Engineer: The target is thioredoxin: MEIKILGVGCPKCERVEENVKKVIDDIGIHAEVEKVTDIVDMMKYGVMMTPALVVNNETKCQGRVPSIEEIKGWFQI

The starting antibody Fv, numbered sequentially along each chain, is: VH: QVQLVQSGAEVKKPGASVKVSCKASGYTFTAHNINWVRQAPGQGLEWMGWIYPWDDATDYAQKVQGRVTMTADTSTSTAYMDLRSLRSDDTAVYYCARLNGDDILYALDVWGQGTTVTVSS VL: DIVMTQTPLSLSVTPGQPASISCKSSQSLTSKKGYTGLYWYLQKPGQPPQLLIYEGSNRDSGVPDRFSGSGSGTDFTLKISRVEAEDVGIYYCMQDAEIHDTFGQGTKVEIK

Modelled complex:
Amino acid sequence: MEIKILGVGCPKCERVEENVKKVIDDIGIHAEVEKVTDIVDMMKYGVMMTPALVVNNETKCQGRVPSIEEIKGWFQI
Amino acid sequence: QVQLVQSGAEVKKPGASVKVSCKASGYTFTAHNINWVRQAPGQGLEWMGWIYPWDDATDYAQKVQGRVTMTADTSTSTAYMDLRSLRSDDTAVYYCARLNGDDILYALDVWGQGTTVTVSS
Amino acid sequence: DIVMTQTPLSLSVTPGQPASISCKSSQSLTSKKGYTGLYWYLQKPGQPPQLLIYEGSNRDSGVPDRFSGSGSGTDFTLKISRVEAEDVGIYYCMQDAEIHDTFGQGTKVEIK
């Protein structure tokens, strides 16, 4: 599972990272987590607002901090 | 030109509901969330919540949780705020405002003109 | 929710003199990378609020350079180097560092 957290390190960006790490720990999955901080690289994912969360190359949310429940749903196939 | 135009003033009795509209133009409606902020007479600004038209996600202030529903109609580029079980202390001017994420701004950069809602018996 | 506390709540200023408004938050608004979720708005009489300062210290387009924002962590300041008649209104700080946004109580600025 490839997880990308898009954002330049704003407070909301840090909250997304915290929530992602908590879900990974809670459900016990193996995931590669990458932080994407370069604006040009973010545009590759069609993201118009940060923070954003991309899971296996699919943008799951942008411009907000997703809830723990939402992230759990996106991480479970 | 980015613009938010709100519906007109409303007078309601306690226990009724009100639905305020906020028509957006001049930008990609689904790209930015819409925040609702109210201001009681002589008081400060109170954040009520937001809706993100991209995925219809919402988040509401605790004070109005359970009484408010925020929606978006992407076919008309219009956001709505529906406040139920009105009380006299809901008397306020209600603003919609766009959260701008362009160039990582993350600010309420465009505001509607405001909608006065009066709740009186 | 993060509590935002503004001081003073009211200011009466002689034209051409400086003004300073403090905003304090109950939690840090500054990320490890130094980005700050703190914003300043001005509400002129009879108008909706307008953005002045974003991310602690950046002026919005068209905002005069007599307005400046500073601070980090939990302590923030808005300064007006020379108050003009058009600067009259209520100034609000707002945080957007957490899931719920919150405003300070407002500071009314008047010309005396």

Analyst: All structures and binding changes here are computed predictions, not laboratory measurements.

Engineer: What is the verdict on heavy-chain Ala57 to Phe with Gly101 to Tyr?

Analyst: Detrimental to predicted binding. In the parent, Ala57 rests against target Arg64, and Gly101 grazes target Met48 and Met49. Aromatic rings may crowd these spots, but the variant has no reliable pose to confirm that.

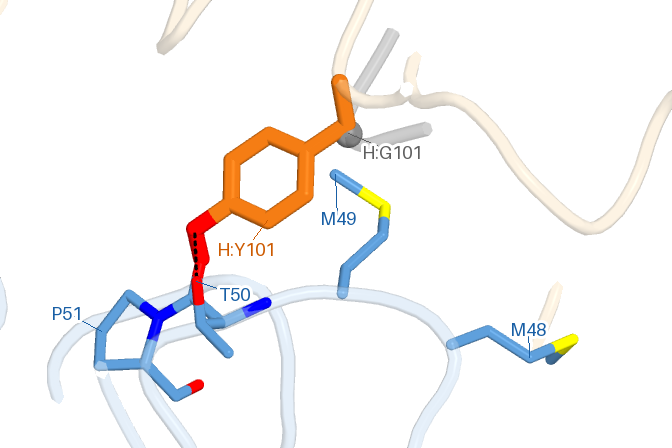
Heavy-chain Gly101 to Tyr, with the old residue gray, the new one orange, and target Met48, Met49, Thr50 and Pro51 blue. The close-ups each come from a single predicted structure, whose polar contacts are dashed; some don't hold up in repeat predictions, and the text doesn't count them.

Engineer: Is heavy-chain Tyr106 to Phe, with light-chain Lys33 to Phe and Ile99 to Asp, good or bad news?

Analyst: Bad news: predicted binding suffers. Tyr106 hydrogen-bonds to target Thr50, and Phe lacks its hydroxyl. Lys33 and Ile99 lie against target Gly9 and Val65, respectively. This variant cannot be placed confidently, so its contacts are unknown.

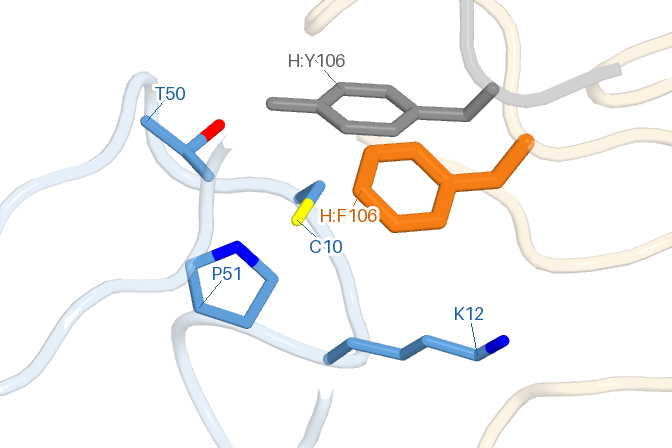
Heavy-chain Tyr106 to Phe, with target Cys10, Lys12, Thr50 and Pro51.

Engineer: Would skipping light-chain Tyr35 to Ile with Ile99 to Asn mean missing a better binder?

Analyst: Yes, it is predicted to bind far better and becomes the parent. Ile35 covers target Val8, Gly9 and Cys10, as Tyr did. Asn99 keeps the contact with target Val65 and adds a hydrogen bond to its backbone, which an Ile side chain cannot make. Heavy-chain Tyr52 also gains a hydrogen bond to target Gln62. These bonds plausibly help, though neither mutation can be credited alone.

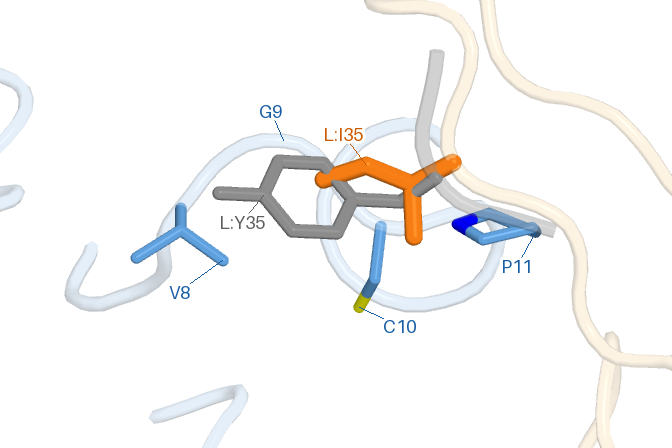
Light-chain Tyr35 to Ile, with target Val8, Gly9, Cys10 and Pro11.

Engineer: How does heavy-chain Ala107 to Gly with light-chain Gly37 to Ala compare with the parent in affinity?

Analyst: It outperforms the parent in the prediction, and both mutations carry forward. Ala37's methyl turns a glancing touch on target Pro11 into packing, while position 107 has no consistent contact either way. Heavy-chain Asp103 and Leu105 gain contacts with target Ile39 and Cys10, respectively, and heavy-chain Tyr106 loses its bond to the target Thr50 backbone, suggesting that their loop resettles.

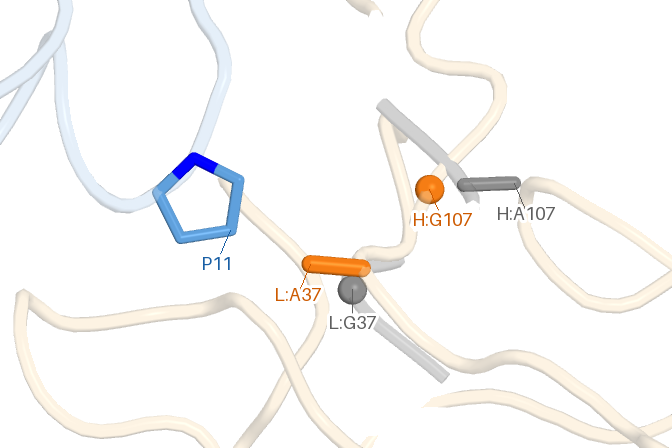
Light-chain Gly37 to Ala and heavy-chain Ala107 to Gly, with target Pro11.

Engineer: Gain, loss or no change from heavy-chain His32 to Phe with light-chain Glu98 to Tyr?

Analyst: A predicted loss. Phe32, like His, only brushes target Met49. Glu98 grazes target Lys12, whereas Tyr98 leans on target Arg15. Removing a negative charge near these basic residues may cost something, but the contacts give no clear explanation.

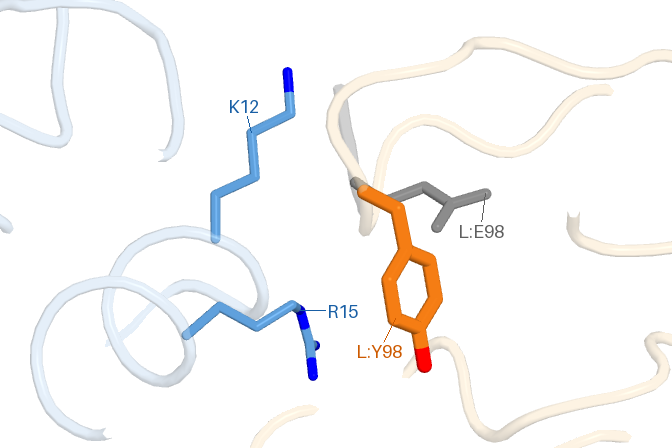
Light-chain Glu98 to Tyr, with target Lys12 and Arg15.

Engineer: What is the verdict on heavy-chain Asn33 to Leu and Asp102 to Ile, plus light-chain Asn99 to Trp?

Analyst: Strongly detrimental, as modelled. Leu33 loosens the contact with target Met49. Ile102 keeps its backbone bond to target Thr50 but shifts from target Ile39 to Met48. Trp99 spreads over target Val65, Pro66 and Ser67 without Asn's hydrogen bond, and heavy-chain Tyr52 loses its bond to target Gln62. Added hydrophobic surface seems a poor substitute for those bonds.

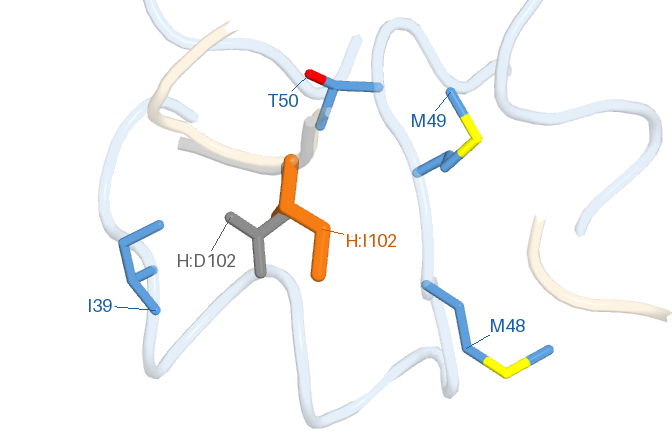
Heavy-chain Asp102 to Ile, with target Ile39, Met48, Met49 and Thr50.

Engineer: Is light-chain Ile35 to Leu with Asn99 to Phe good or bad news?

Analyst: Bad news: computed binding falls sharply. Leu35 meets the same target residues as Ile. Phe99 still touches target Val65 but cannot hydrogen-bond to it, and the bond between heavy-chain Tyr52 and target Gln62 disappears again. That points toward position 99, without clearing Leu35.

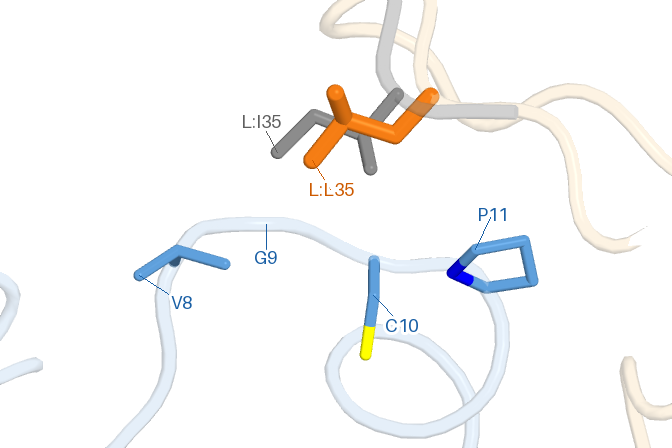
Light-chain Ile35 to Leu, with target Val8, Gly9, Cys10 and Pro11.

Engineer: Would skipping light-chain Leu29 to Ile with Asn99 to Asp mean missing a better binder?

Analyst: No, predicted binding declines. Position 29 only skims target Pro11 with either residue. Asp99 loses the hydrogen bond and most of the contact with target Val65. Asp resembles Asn in shape but is charged and lacks the amide donor, which may matter here.

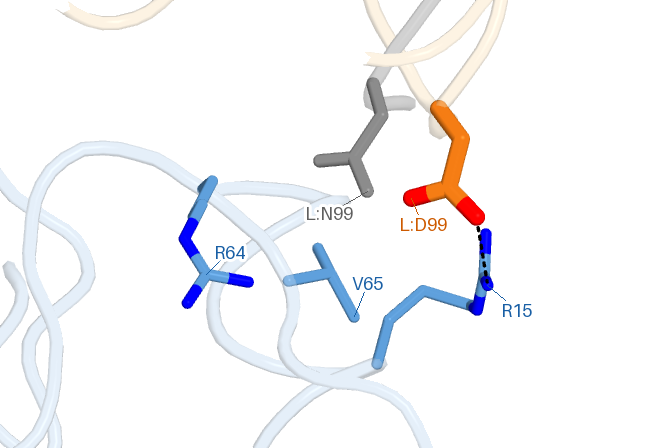
Light-chain Asn99 to Asp, with target Arg15, Arg64 and Val65.

Engineer: How does heavy-chain Asp103 to Asn, with light-chain Glu98 to Tyr and Asp101 to Tyr, compare with the parent?

Analyst: Its expected affinity falls short. Tyr98 and Tyr101 make new hydrogen bonds and packing contacts with target Arg15 and Lys12, respectively. However, Asn103 gives up target Ile39, and light-chain Asp96 loses its salt bridge to target Lys12. The additions apparently fail to cover the costs.

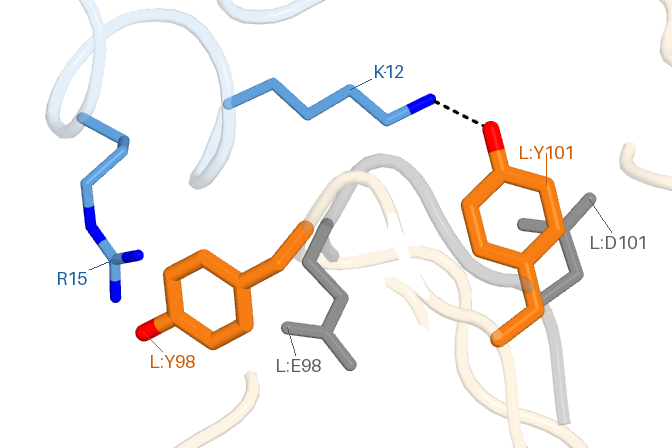
Light-chain Glu98 to Tyr and Asp101 to Tyr, with target Lys12 and Arg15.

Engineer: Gain, loss or no change from heavy-chain Ala31 to Leu, with light-chain Ile35 to Val and Asp96 to Tyr?

Analyst: A large predicted loss. Leu31 stays on target Met48. The shorter Val35 gives up target Val8 and picks up Pro11, while Tyr96 replaces the salt bridge to target Lys12 with a hydrogen bond and packing. Either exchange could hurt, but the mutations cannot be separated.

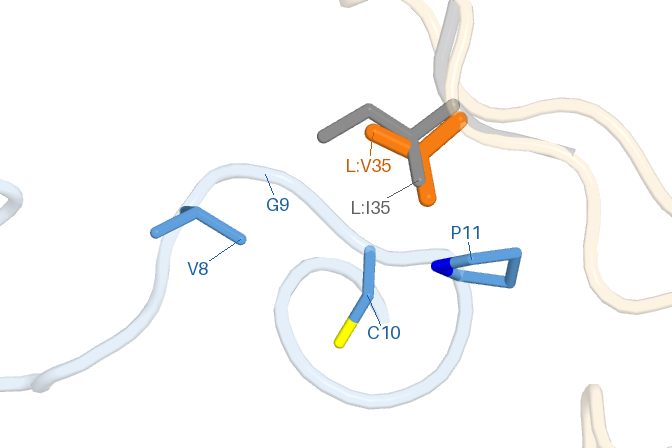
Light-chain Ile35 to Val, with target Val8, Gly9, Cys10 and Pro11.

Engineer: What is the verdict on heavy-chain His32 to Phe with light-chain Asn99 to Asp?

Analyst: Detrimental in the prediction. Phe32 sits more firmly on target Met49 than His does. Here Asp99 keeps the bond to the target Val65 backbone and also reaches Arg64, so the contacts do not explain the decline.

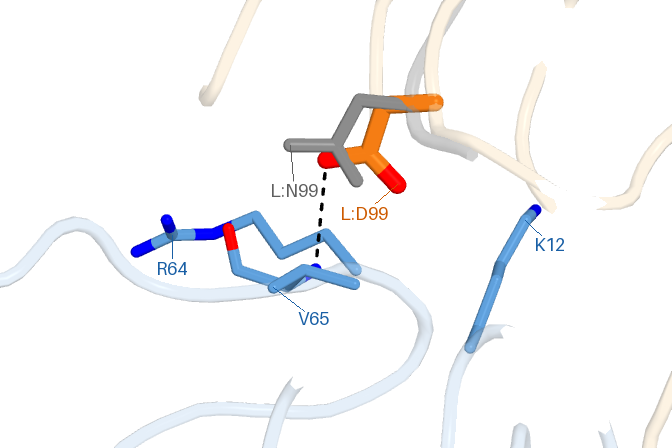
Light-chain Asn99 to Asp, with target Lys12, Arg64 and Val65.

Engineer: Is heavy-chain Leu99 to Phe with Gly101 to Val good or bad news?

Analyst: Bad news: modelled binding weakens. Phe99 loses Leu's hold on target Met49. Val101 touches that methionine but forfeits Gly's backbone-to-backbone hydrogen bond with target Thr50. Glycine may permit a close approach that larger residues hinder.

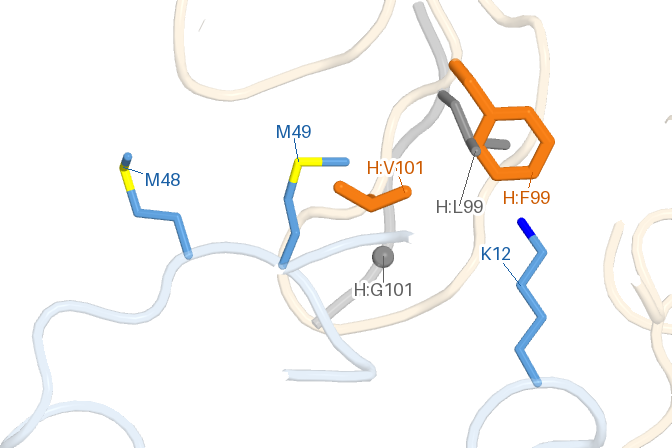
Heavy-chain Gly101 to Val and Leu99 to Phe, with target Lys12, Met48 and Met49.

Engineer: Would skipping heavy-chain Thr30 to Val with light-chain Asp96 to Gly mean missing a better binder?

Analyst: No, binding is expected to decline. Val30 makes fuller contact with target Met48, but Gly96 cannot keep the salt bridge to target Lys12. Heavy-chain contacts with target Cys10, Ile39 and Cys61 also drop away, so the cost may be spread out.

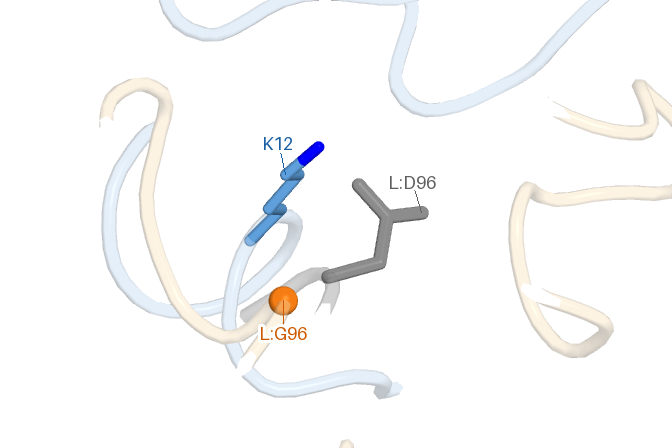
Light-chain Asp96 to Gly, with target Lys12.

Engineer: How does heavy-chain Asp56 to Arg and Asn100 to Tyr, plus light-chain Asp101 to Tyr, compare with the parent?

Analyst: It is predicted to bind better and becomes the parent. Neither heavy-chain position holds a stable target contact, before or after. Light-chain Tyr101 hydrogen-bonds to target Lys12, which Asp101 does not engage, while light-chain Asp96 loses its salt bridge to that lysine. The bridge therefore seems replaceable. Tyr101 also appears in an earlier losing variant, so its bond alone does not guarantee a gain.

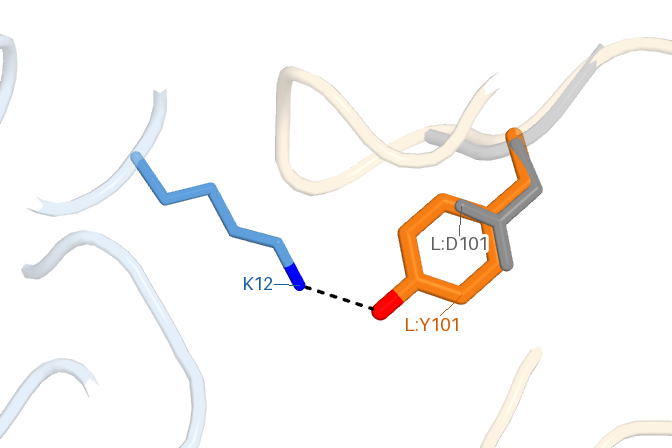
Light-chain Asp101 to Tyr, with target Lys12.

Engineer: Gain, loss or no change from heavy-chain Tyr52 to Leu with light-chain Ser31 to Asn?

Analyst: A large computed loss. Tyr52 lies against target Met49 and hydrogen-bonds to Gln62. Ser31 bonds to the target Gly9 backbone, nestling against Cys10, Pro11 and Glu14. Leu lacks the hydroxyl and Asn may be too large, but no dependable pose shows what happens.

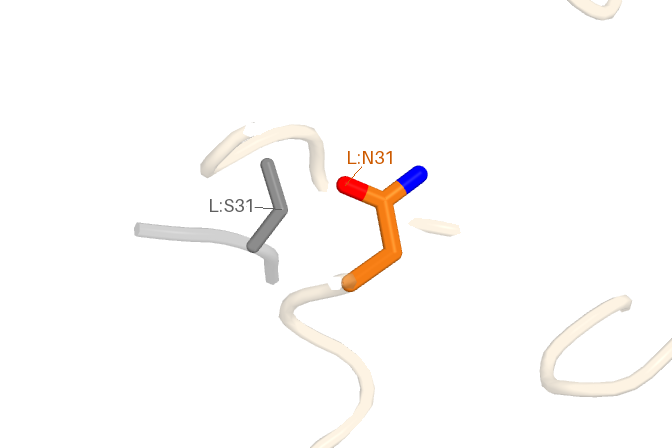
Light-chain Ser31 to Asn, with the old binder laid onto the new pose and no target residue close enough to draw.

Engineer: Which design is best overall?

Analyst: It carries heavy-chain Asp56 to Arg, Asn100 to Tyr and Ala107 to Gly, with light-chain Tyr35 to Ile, Gly37 to Ala, Ile99 to Asn and Asp101 to Tyr. Predicted to bind far better than the start, it reads: VH: QVQLVQSGAEVKKPGASVKVSCKASGYTFTAHNINWVRQAPGQGLEWMGWIYPWDRATDYAQKVQGRVTMTADTSTSTAYMDLRSLRSDDTAVYYCARLYGDDILYGLDVWGQGTTVTVSS VL: DIVMTQTPLSLSVTPGQPASISCKSSQSLTSKKGITALYWYLQKPGQPPQLLIYEGSNRDSGVPDRFSGSGSGTDFTLKISRVEAEDVGIYYCMQDAENHYTFGQGTKVEIK

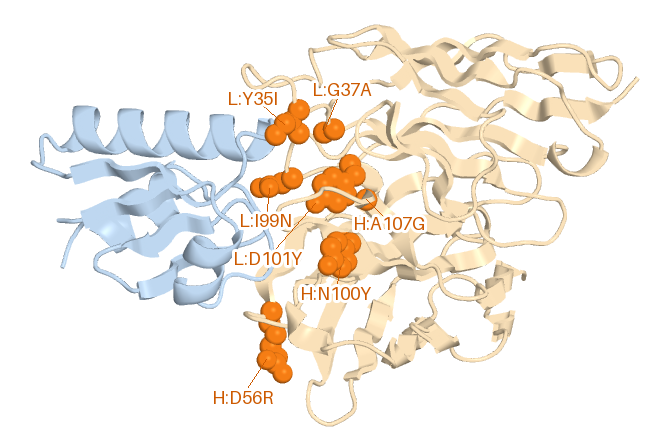
The final complex, with the target pale blue, the binder pale orange and side chains that differ from the start as orange spheres.

Engineer: What does this target want from a binder?

Analyst: On the light chain, the predictions favor a snug fit over target Val8 through Pro11, using small, polar Ser31, branched Ile35 and compact Ala37. They also favor Asn99's neutral amide at the target Val65 backbone and a polar partner for target Lys12, here Tyr101.

On the heavy chain, they favor aromatics: Trp50 on target Arg64, and Tyr52 and Trp54 around target Met48, Met49 and Gln62. Gly101 and Asp102 offer their backbones to target Thr50, and Asp103 rests on target Ile39.

They disfavor bulk at heavy-chain 101, aromatics or Asp at light-chain 99, replacing light-chain Asp96 or Glu98, and changing heavy-chain Tyr52 together with light-chain Ser31. Every variant combines mutations, so each single-position preference remains an inference.